An exposed tryptophan on a protein surface poses a problem of fit: a partner must cover a broad, flat ring while also accommodating the polar groups around it. The site considered here, on a cyclophilin-like domain-containing protein from Sphingobacterium, presents such a ring beside a proline, with aromatic and acidic side chains on neighbouring strands and basic ones in nearby loops.

The target sequence is: MKLKITKGDKVITAILYENPTTRDFIAQLPLTVDMEDFAGKEKIFYPPKKLSTTERKAVSDPKIGDINVYAPWGNIAIFYGSYSGSRDLIRIGKITEGMDSFNVTGTVKNVYFELVEQ

The binder is a nanobody, and its starting sequence is: QVQLQESGGGLVQAGGSLRLSCAASGRTSSIKAMGWFRQAPGKEREFVAAIRWSSGITNYADSVKGRFTISRDNAKNTVYLQMNSLKPEDTAVYYCAAPVLDSSDSRGDYWGQGTQVTVSS

Backbone model:
């Protein structure tokens, strides 16, 4: 499955993995959200509806571009910096193109998330 | 910038109940969620329960579902953890936590000092 993220004039593309958490995220698309910078390594937002967190696998191979859910708070986290794996992170996808668009400080307003039909 | 203060811990018999409180002070307008983690001796800290501040969406660890209830009082900047049907396995230091948006730490959560819960058999 493919995700298109529109940030102003910039387009970011990602792939989404198959799991219960990802299906709950997809069911809420499309979304327009403000993304906040977190710890200088990730952009985050809180989806309006609950995500399943029943698949609690440790992230053992963390990479820049990962799209995760932090299970305790239920937020989406897109990692643009290096990070350590955690059993509280759930992988839902990865950025395939346009990652540099997240290398900005502060809040990113009006980010549009939509599923790309195949 | 945010201080978290737990209270309500103590000693209780198995099958009993306790109610934990966590009051937030300081720059509380930036709080998006609050929750509870616990750490038993010799074990890693583990997630217990969380609540999203504006929506009220809750999340629980499987080990506490049906026994623990998290709630919030927005006017008091306080979250509560009602713990029922307590078991000796619930014995731990319970920590209140909230996400920090401007931390340089990789996950950057605020943490309280912890409150001891001891469940005797």
């Amino acid at each position: 499955m493919k995700l298109k993220i529109t940030k102003g004039d910039k387009v970011i593309t990602a792939i989404l993995y198959e799991n219960p958490t990802t299906r709950d995220f997809i069911a809420q698309l499309p979304l327009t959200v403000d993304m906040e910078d977190f710890a200088g390594k990730e952009k985050i937002f809180y989806p309006p509806k609950k995500l399943s967190t029943t698949e609690r696998k440790a992230v053992s191979d963390p990479k820049i571009g990962d799209i995760n859910v932090y299970a305790p708070w239920g937020n989406i986290a897109i990692f643009y910096g290096s990070y350590s794996g955690s059993r509280d992170l759930i992988r839902i996808g990865k950025i395939t193109e346009g990652m540099d668009s997240f290398n900005v400080t502060g809040t990113v307003k009006n980010v549009y998330f939509e599923l790309v039909e195949q | 910038q945010v201080q978290l203060q737990e209270s309500g811990g103590g000693l209780v018999q198995a099958g009993g109940s306790l109610r934990l409180s966590c009051a937030a002070s300081g720059r509380t307008s930036s709080i998006k969620a609050m929750g509870w983690f616990r750490q038993a001796p010799g074990k890693e800290r583990e997630f217990v329960a969380a609540i999203r501040w504006s929506s009220g969406i809750t999340n629980y660890a499987d080990s506490v579902k049906g026994r623990f209830t998290i709630s919030r009082d927005n006017a008091k900047n306080t979250v509560y953890l009602q713990m029922n049907s307590l078991k000796p396995e619930d014995t731990a230091v319970y920590y209140c936590a909230a996400p920090v948006l401007d931390s340089s730490d990789s996950r950057g959560d605020y943490w309280g000092q912890g409150t001891q819960v001891t469940v005797s058999s």

Residues are numbered sequentially along each chain, not by an antibody convention. All structures and outcomes here come from a structural model, so they are plausible predictions that no experiment has checked.

At the start, the binder surrounds target W73 with A33, F37, A50, A97, P99 and D109, while its framework residues F37 and F47 lie against target P72. Binder E44 forms a salt bridge with target R87, and the backbone of binder R45 hydrogen-bonds to the same arginine. Each variant is made from, and compared with, the best design so far, called the reference.

The first variant is A33M/M34L/I57Y/R107I. In CDR1, A33 rests on target W73 and M34 grazes it; I57 in CDR2 lies along target K49 and K50; R107 in CDR3 brushes target F38 and A39. The variant underperforms badly in silico, and the model cannot place it reliably. Methionine may crowd the tryptophan, but any of the changes could be responsible.

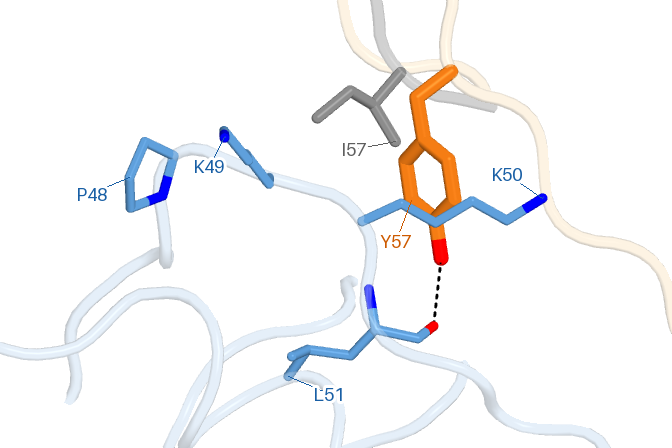
I57Y near target P48, K49, K50 and L51, with the old side chain in gray, the new one in orange and target residues in blue. Throughout, dashed lines are the polar contacts of just the one model drawn; the description keeps to bonds found in a majority of the models.

K32R/P99A alters a CDR1 lysine that leans on target Y46 and a CDR3 proline that touches target W73. Predicted binding is improved, and this design becomes the reference. R32 stays against Y46 and adds a salt bridge to target E36, while A99 keeps the tryptophan contact. Arginine's longer reach and broad charged group plausibly explain the gain, although the alanine may contribute.

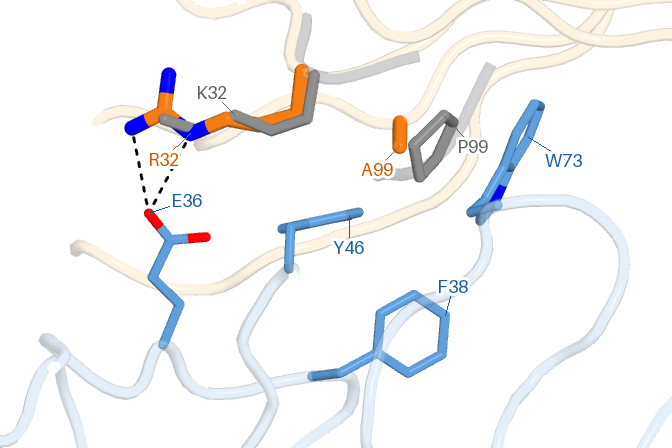
K32R and P99A with target E36, F38, Y46 and W73.

In A50G/D105S, the CDR2 alanine sits against target W73, and the CDR3 aspartate only skims target D37, G106 and T107. The variant is superior by the score, so both changes are carried forward. G50 lightly touches target P72 and W73, S105 has no lasting contact, and binder N59 now nestles against target T53. Losing a methyl group may let CDR2 settle more closely. Removing a charge near target D37 could also matter in this arrangement.

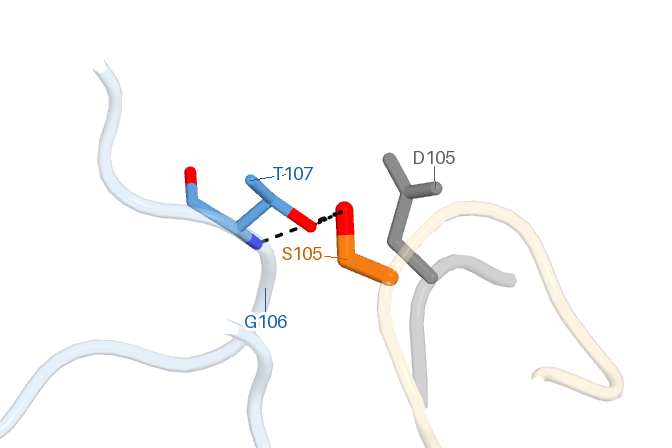
D105S with target G106 and T107.

I57V/S105N shortens the side chain lying along target K49 and K50 and replaces a serine that has no regular partner. The modelled interaction gets weaker, and the reference stands. V57 reaches only K50, while N105 meets target T107. Valine may cover too little of the lysines' hydrocarbon stems, though its effect cannot be separated from that of the asparagine.

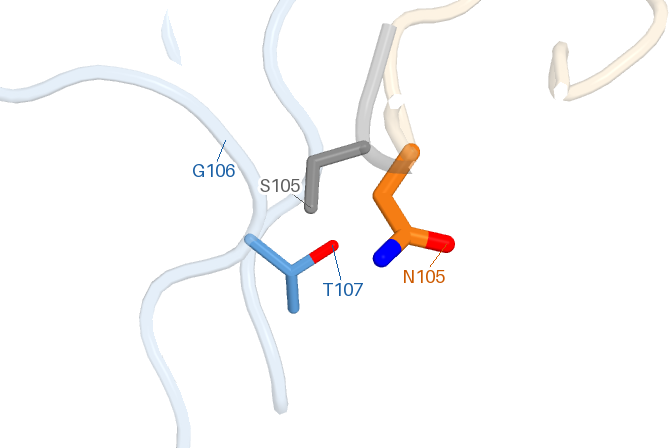
S105N with target G106 and T107.

R32S/A33S/S105G/R107W involves the arginine that engages target E36 and Y46, the alanine on target W73, the uninvolved S105, and R107, now at the fringe of target F38, W73 and N75. Predicted binding is sharply reduced, and no dependable complex emerges. Serine at 32 cannot form the salt bridge, and serine at 33 brings a hydroxyl to a largely nonpolar contact. Both are possible costs, as is the bulk of the new tryptophan.

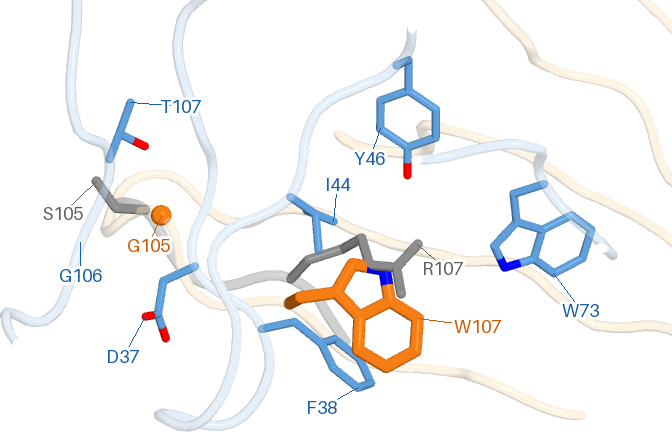
R107W and S105G overlaid on the reference pose, with target D37, F38, I44, Y46 and W73.

In R52I/S106Y, the CDR2 arginine lies against target Y46 and W73 and hydrogen-bonds to the backbone of target P47, whereas S106 makes no persistent contact. The pair is expected to hurt severely, and the binder's position becomes uncertain. Isoleucine has neither arginine's length nor its hydrogen-bond donors, which suggests a lost anchor. The tyrosine may also be hard to accommodate.

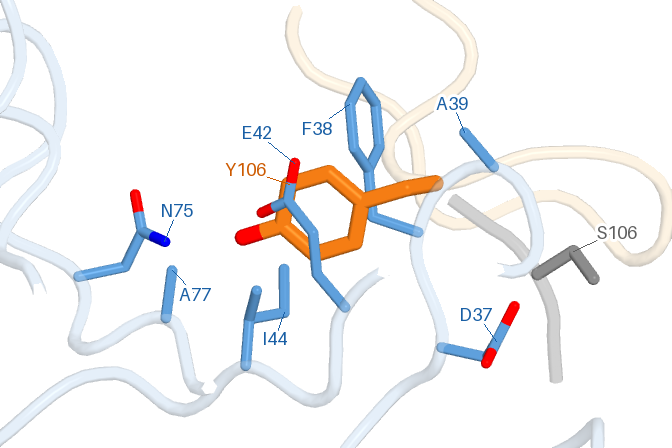
S106Y overlaid on the reference pose, with target F38, A39, E42 and I44.

R32K/R52L/S105G/G108V replaces both arginines that flank target Y46, along with two CDR3 residues that stay clear of the target. It is far inferior by the score. The nanobody docks differently, with K32 on target F38 and L52 against target E36 and I44; G105 and V108 just reach target K41 and Y70, respectively. The rearrangement suggests that the arginines' polar contacts help set the binder's orientation.

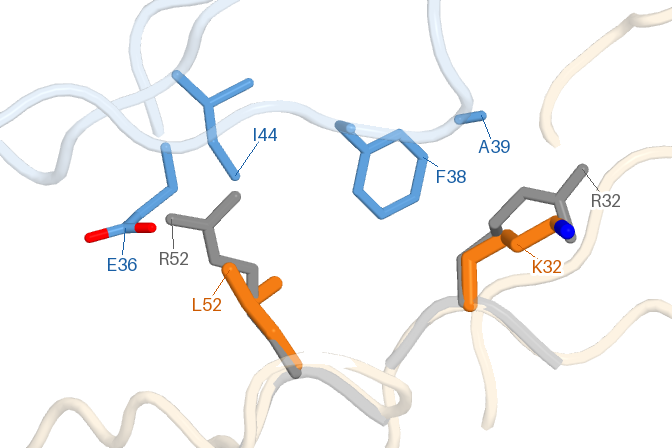
R52L and R32K, with the reference overlaid on the variant's pose, near target E36, F38, A39 and I44.

G35S/S105N adds a side chain to a CDR1 glycine at the edge of target W73 and again swaps the unengaged serine for asparagine. The modelled interaction gets much weaker, with no trustworthy docking. Since S105N also appears in a variant with a smaller loss, suspicion falls on position 35, where even serine may take up room the tryptophan needs.

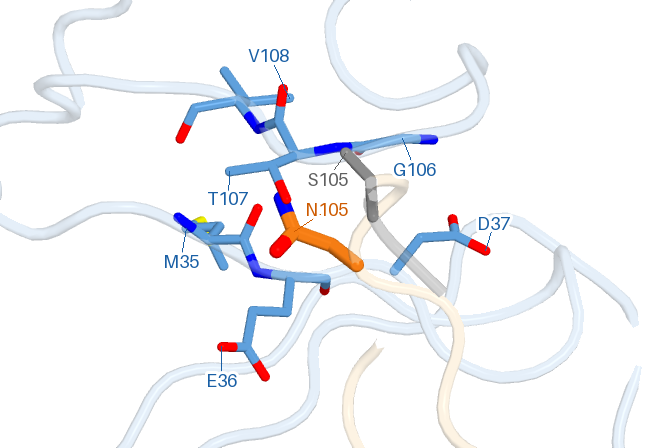
S105N overlaid on the reference pose, with target M35, E36, D37, G106 and T107.

M34L/A97L/S105N/R107M alters peripheral residues: M34 and A97 graze target W73, S105 is free, and R107 skirts target F38, W73 and N75. The variant underperforms by a wide margin in silico. L34 remains marginal, L97 and N105 find no partner, and M107 settles on target F38. The binder shifts, breaking the salt bridge from its E44 to target R87 and the contacts of its N59 with target T53. A local hydrophobic gain apparently does not repay these more distant losses.

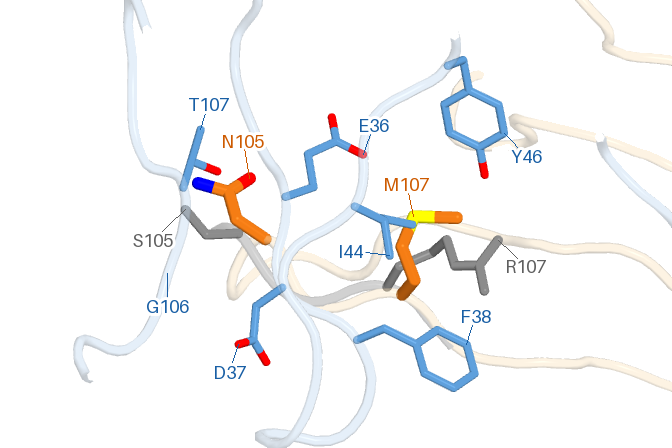
R107M and S105N with target E36, D37, F38, I44 and Y46.

M34Y/R107T again changes the methionine bordering target W73 and the arginine bordering target F38, W73 and N75. Predicted binding is greatly reduced. Y34 still only brushes W73, and T107 brushes F38, so the contacts do not explain the loss. Position 34 usually points into a nanobody's core, where tyrosine could disturb the support for CDR1.

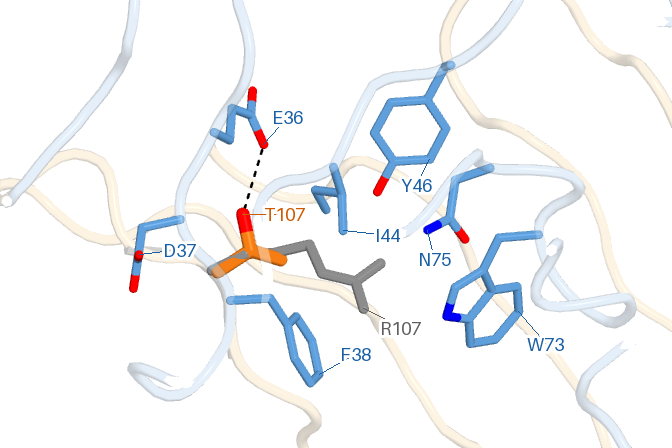
R107T with target F38, I44, Y46, W73 and N75.

R32A/R52I changes only the arginines beside target Y46, one paired with target E36 and the other bonded to the backbone of target P47. This is expected to hurt greatly, and the model finds no convincing placement. Neither replacement can make those polar contacts. The result supports the importance of the pair without showing which arginine matters more.

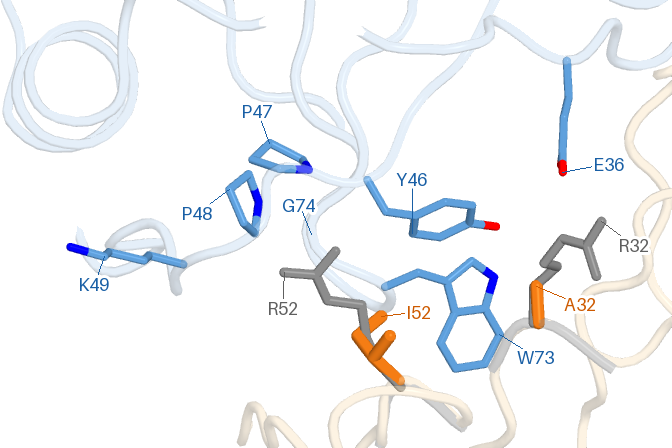
R52I and R32A overlaid on the reference pose, with target E36, Y46, P47, W73 and G74.

G50L/T58S concerns the glycine next to target P72 and W73 and a CDR2 threonine whose backbone hydrogen-bonds to target K50. The variant is much inferior by the score, and its binding mode is unresolved. Serine can in principle make the same backbone bond, so the likelier cause is leucine intruding on the space occupied by the target's rings.

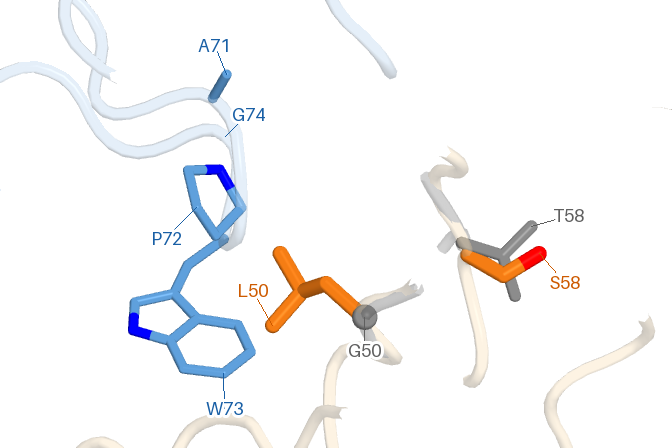
G50L and T58S overlaid on the reference pose, with target A71, P72, W73 and G74.

G35L/G50V/A99Y/R107Y changes residues that all adjoin target W73, with A99 in the firmest contact. Predicted binding falls steeply, and no reliable arrangement is found. Enlarging both glycines and the alanine probably fills the hollow that receives the tryptophan, though the loss of R107 may add to the cost.

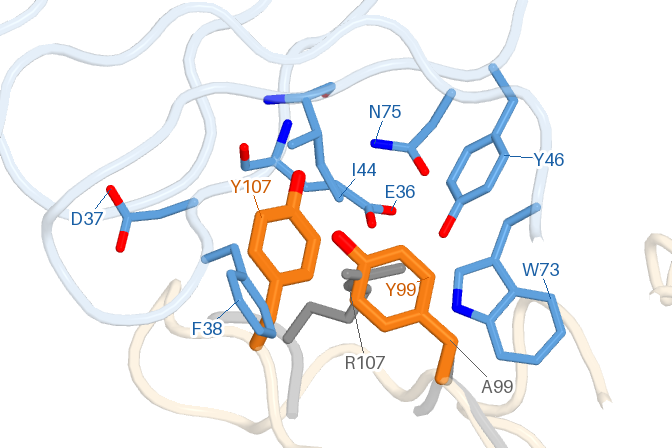
R107Y and A99Y overlaid on the reference pose, with target E36, F38, Y46 and W73.

G50I/I57Y stays within CDR2, at the glycine by target P72 and W73 and the isoleucine along target K49 and K50. It underperforms heavily in silico, and the model cannot settle on a complex. Leucine, valine and isoleucine at 50 have now each accompanied a large loss, consistent with a tight space. Tyrosine at 57 is also suspect, but is never tested alone.

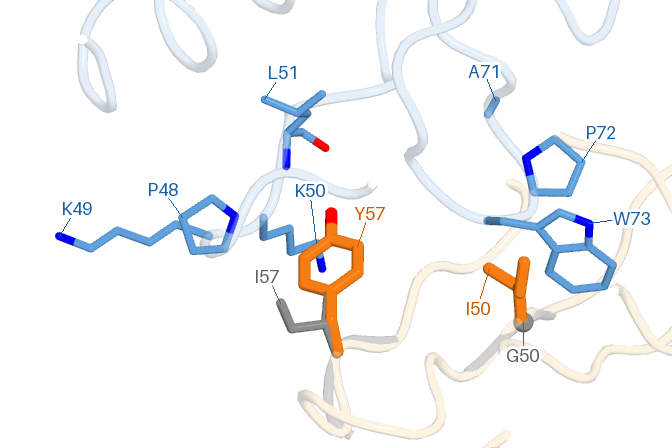
I57Y and G50I overlaid on the reference pose, with target K49, K50, P72 and W73.

I57L/L101T/S105D/G108V combines that same isoleucine with three CDR3 positions: L101, which touches target E36, and S105 and G108, which have no consistent contact. The variant outperforms the reference in silico and replaces it. L57 lies against target K50, T101 only grazes target E36, and V108 brushes target Y70 and W73. The restored D105 sits near the like charge of target E42, so aspartate here is evidently tolerable.

Other contacts reorganize. Binder R32 gives up its salt bridge and its packing against target Y46, instead hydrogen-bonding to that tyrosine and resting on target F38. Binder R52 gains a bond to the backbone of target G74, while binder N59 loses its bond to target T53. The benefit may come from this collective refitting, and no single change can be credited.

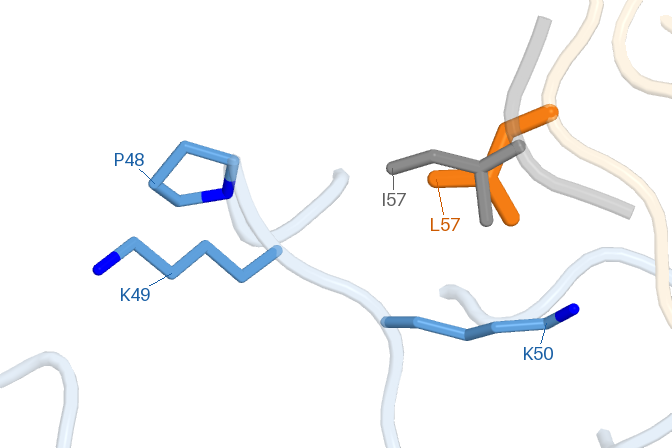
I57L with target P48, K49 and K50.

S106N/R107H alters two CDR3 residues that are closely engaged in the new reference. S106 fits against target F38 and I44 and hydrogen-bonds to target E42. R107 lies on target Y70, bonds through its backbone to target W73, and hydrogen-bonds to both the side chain and backbone of target S84. The modelled interaction gets far weaker.

N106 loses hold of the target. H107 keeps the Y70 and W73 contacts and picks up F38 and E42, but no longer bonds to S84. Binder R32 returns to target E36, and binder R52 releases target G74. Serine's compactness and arginine's reach seem to support a fit that the recovered salt bridge cannot replace.

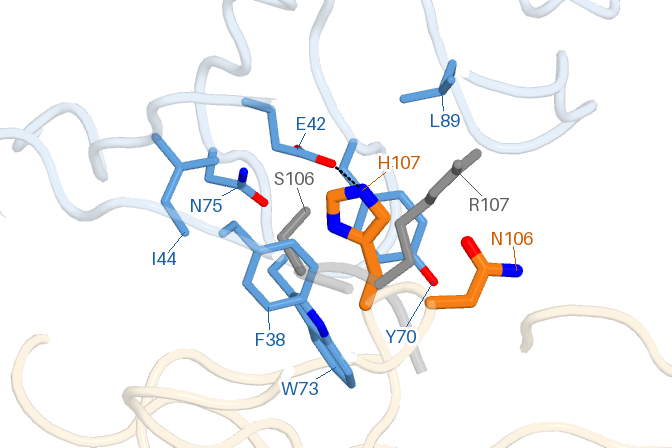
R107H and S106N with target F38, E42, I44, Y70 and W73.

The best design overall is therefore K32R/A50G/I57L/P99A/L101T/G108V, with position 105 back at its original aspartate. It is far superior to the start by the score, and its interface is modelled with confidence.

Its sequence is: QVQLQESGGGLVQAGGSLRLSCAASGRTSSIRAMGWFRQAPGKEREFVAGIRWSSGLTNYADSVKGRFTISRDNAKNTVYLQMNSLKPEDTAVYYCAAAVTDSSDSRVDYWGQGTQVTVSS

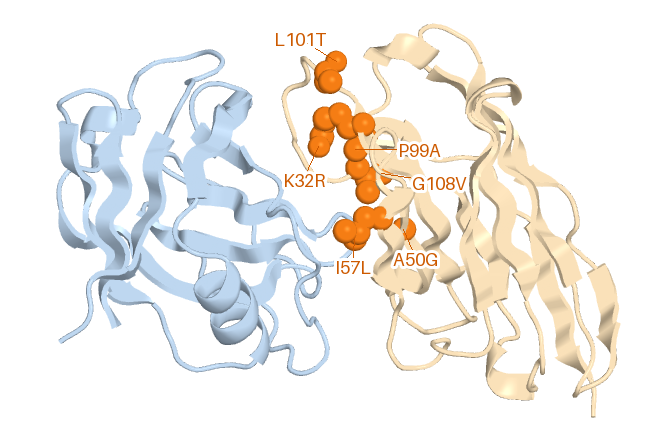
The whole final complex, with the target in pale blue, the binder in pale orange and side chains that differ from the start as orange spheres.

For this target, the predictions favor a binder that leaves room for the target's P72 and W73. Alanine at binder positions 33 and 99 and glycine at 35 and 50 border the tryptophan, while binder F37 and F47 meet the proline. Around this centre, the model prefers long side chains that combine packing with hydrogen bonding: binder R32 at target F38 and Y46, R52 at target Y46 and the backbone of P47, W73 and G74, and R107 at target Y70 and S84.

A small hydroxyl-bearing residue at binder position 106 suits the target's F38, E42 and I44. At the edges, binder L57 and the backbone of T58 hold target K50, and binder E44 and the backbone of R45 hold target R87. The predictions argue against added bulk around the tryptophan, against replacing the arginines at 32, 52 and 107, and, less clearly, against changing M34 or putting tyrosine at 57. Because every variant combines several changes, these preferences rest on recurring patterns and remain inferences for any one position.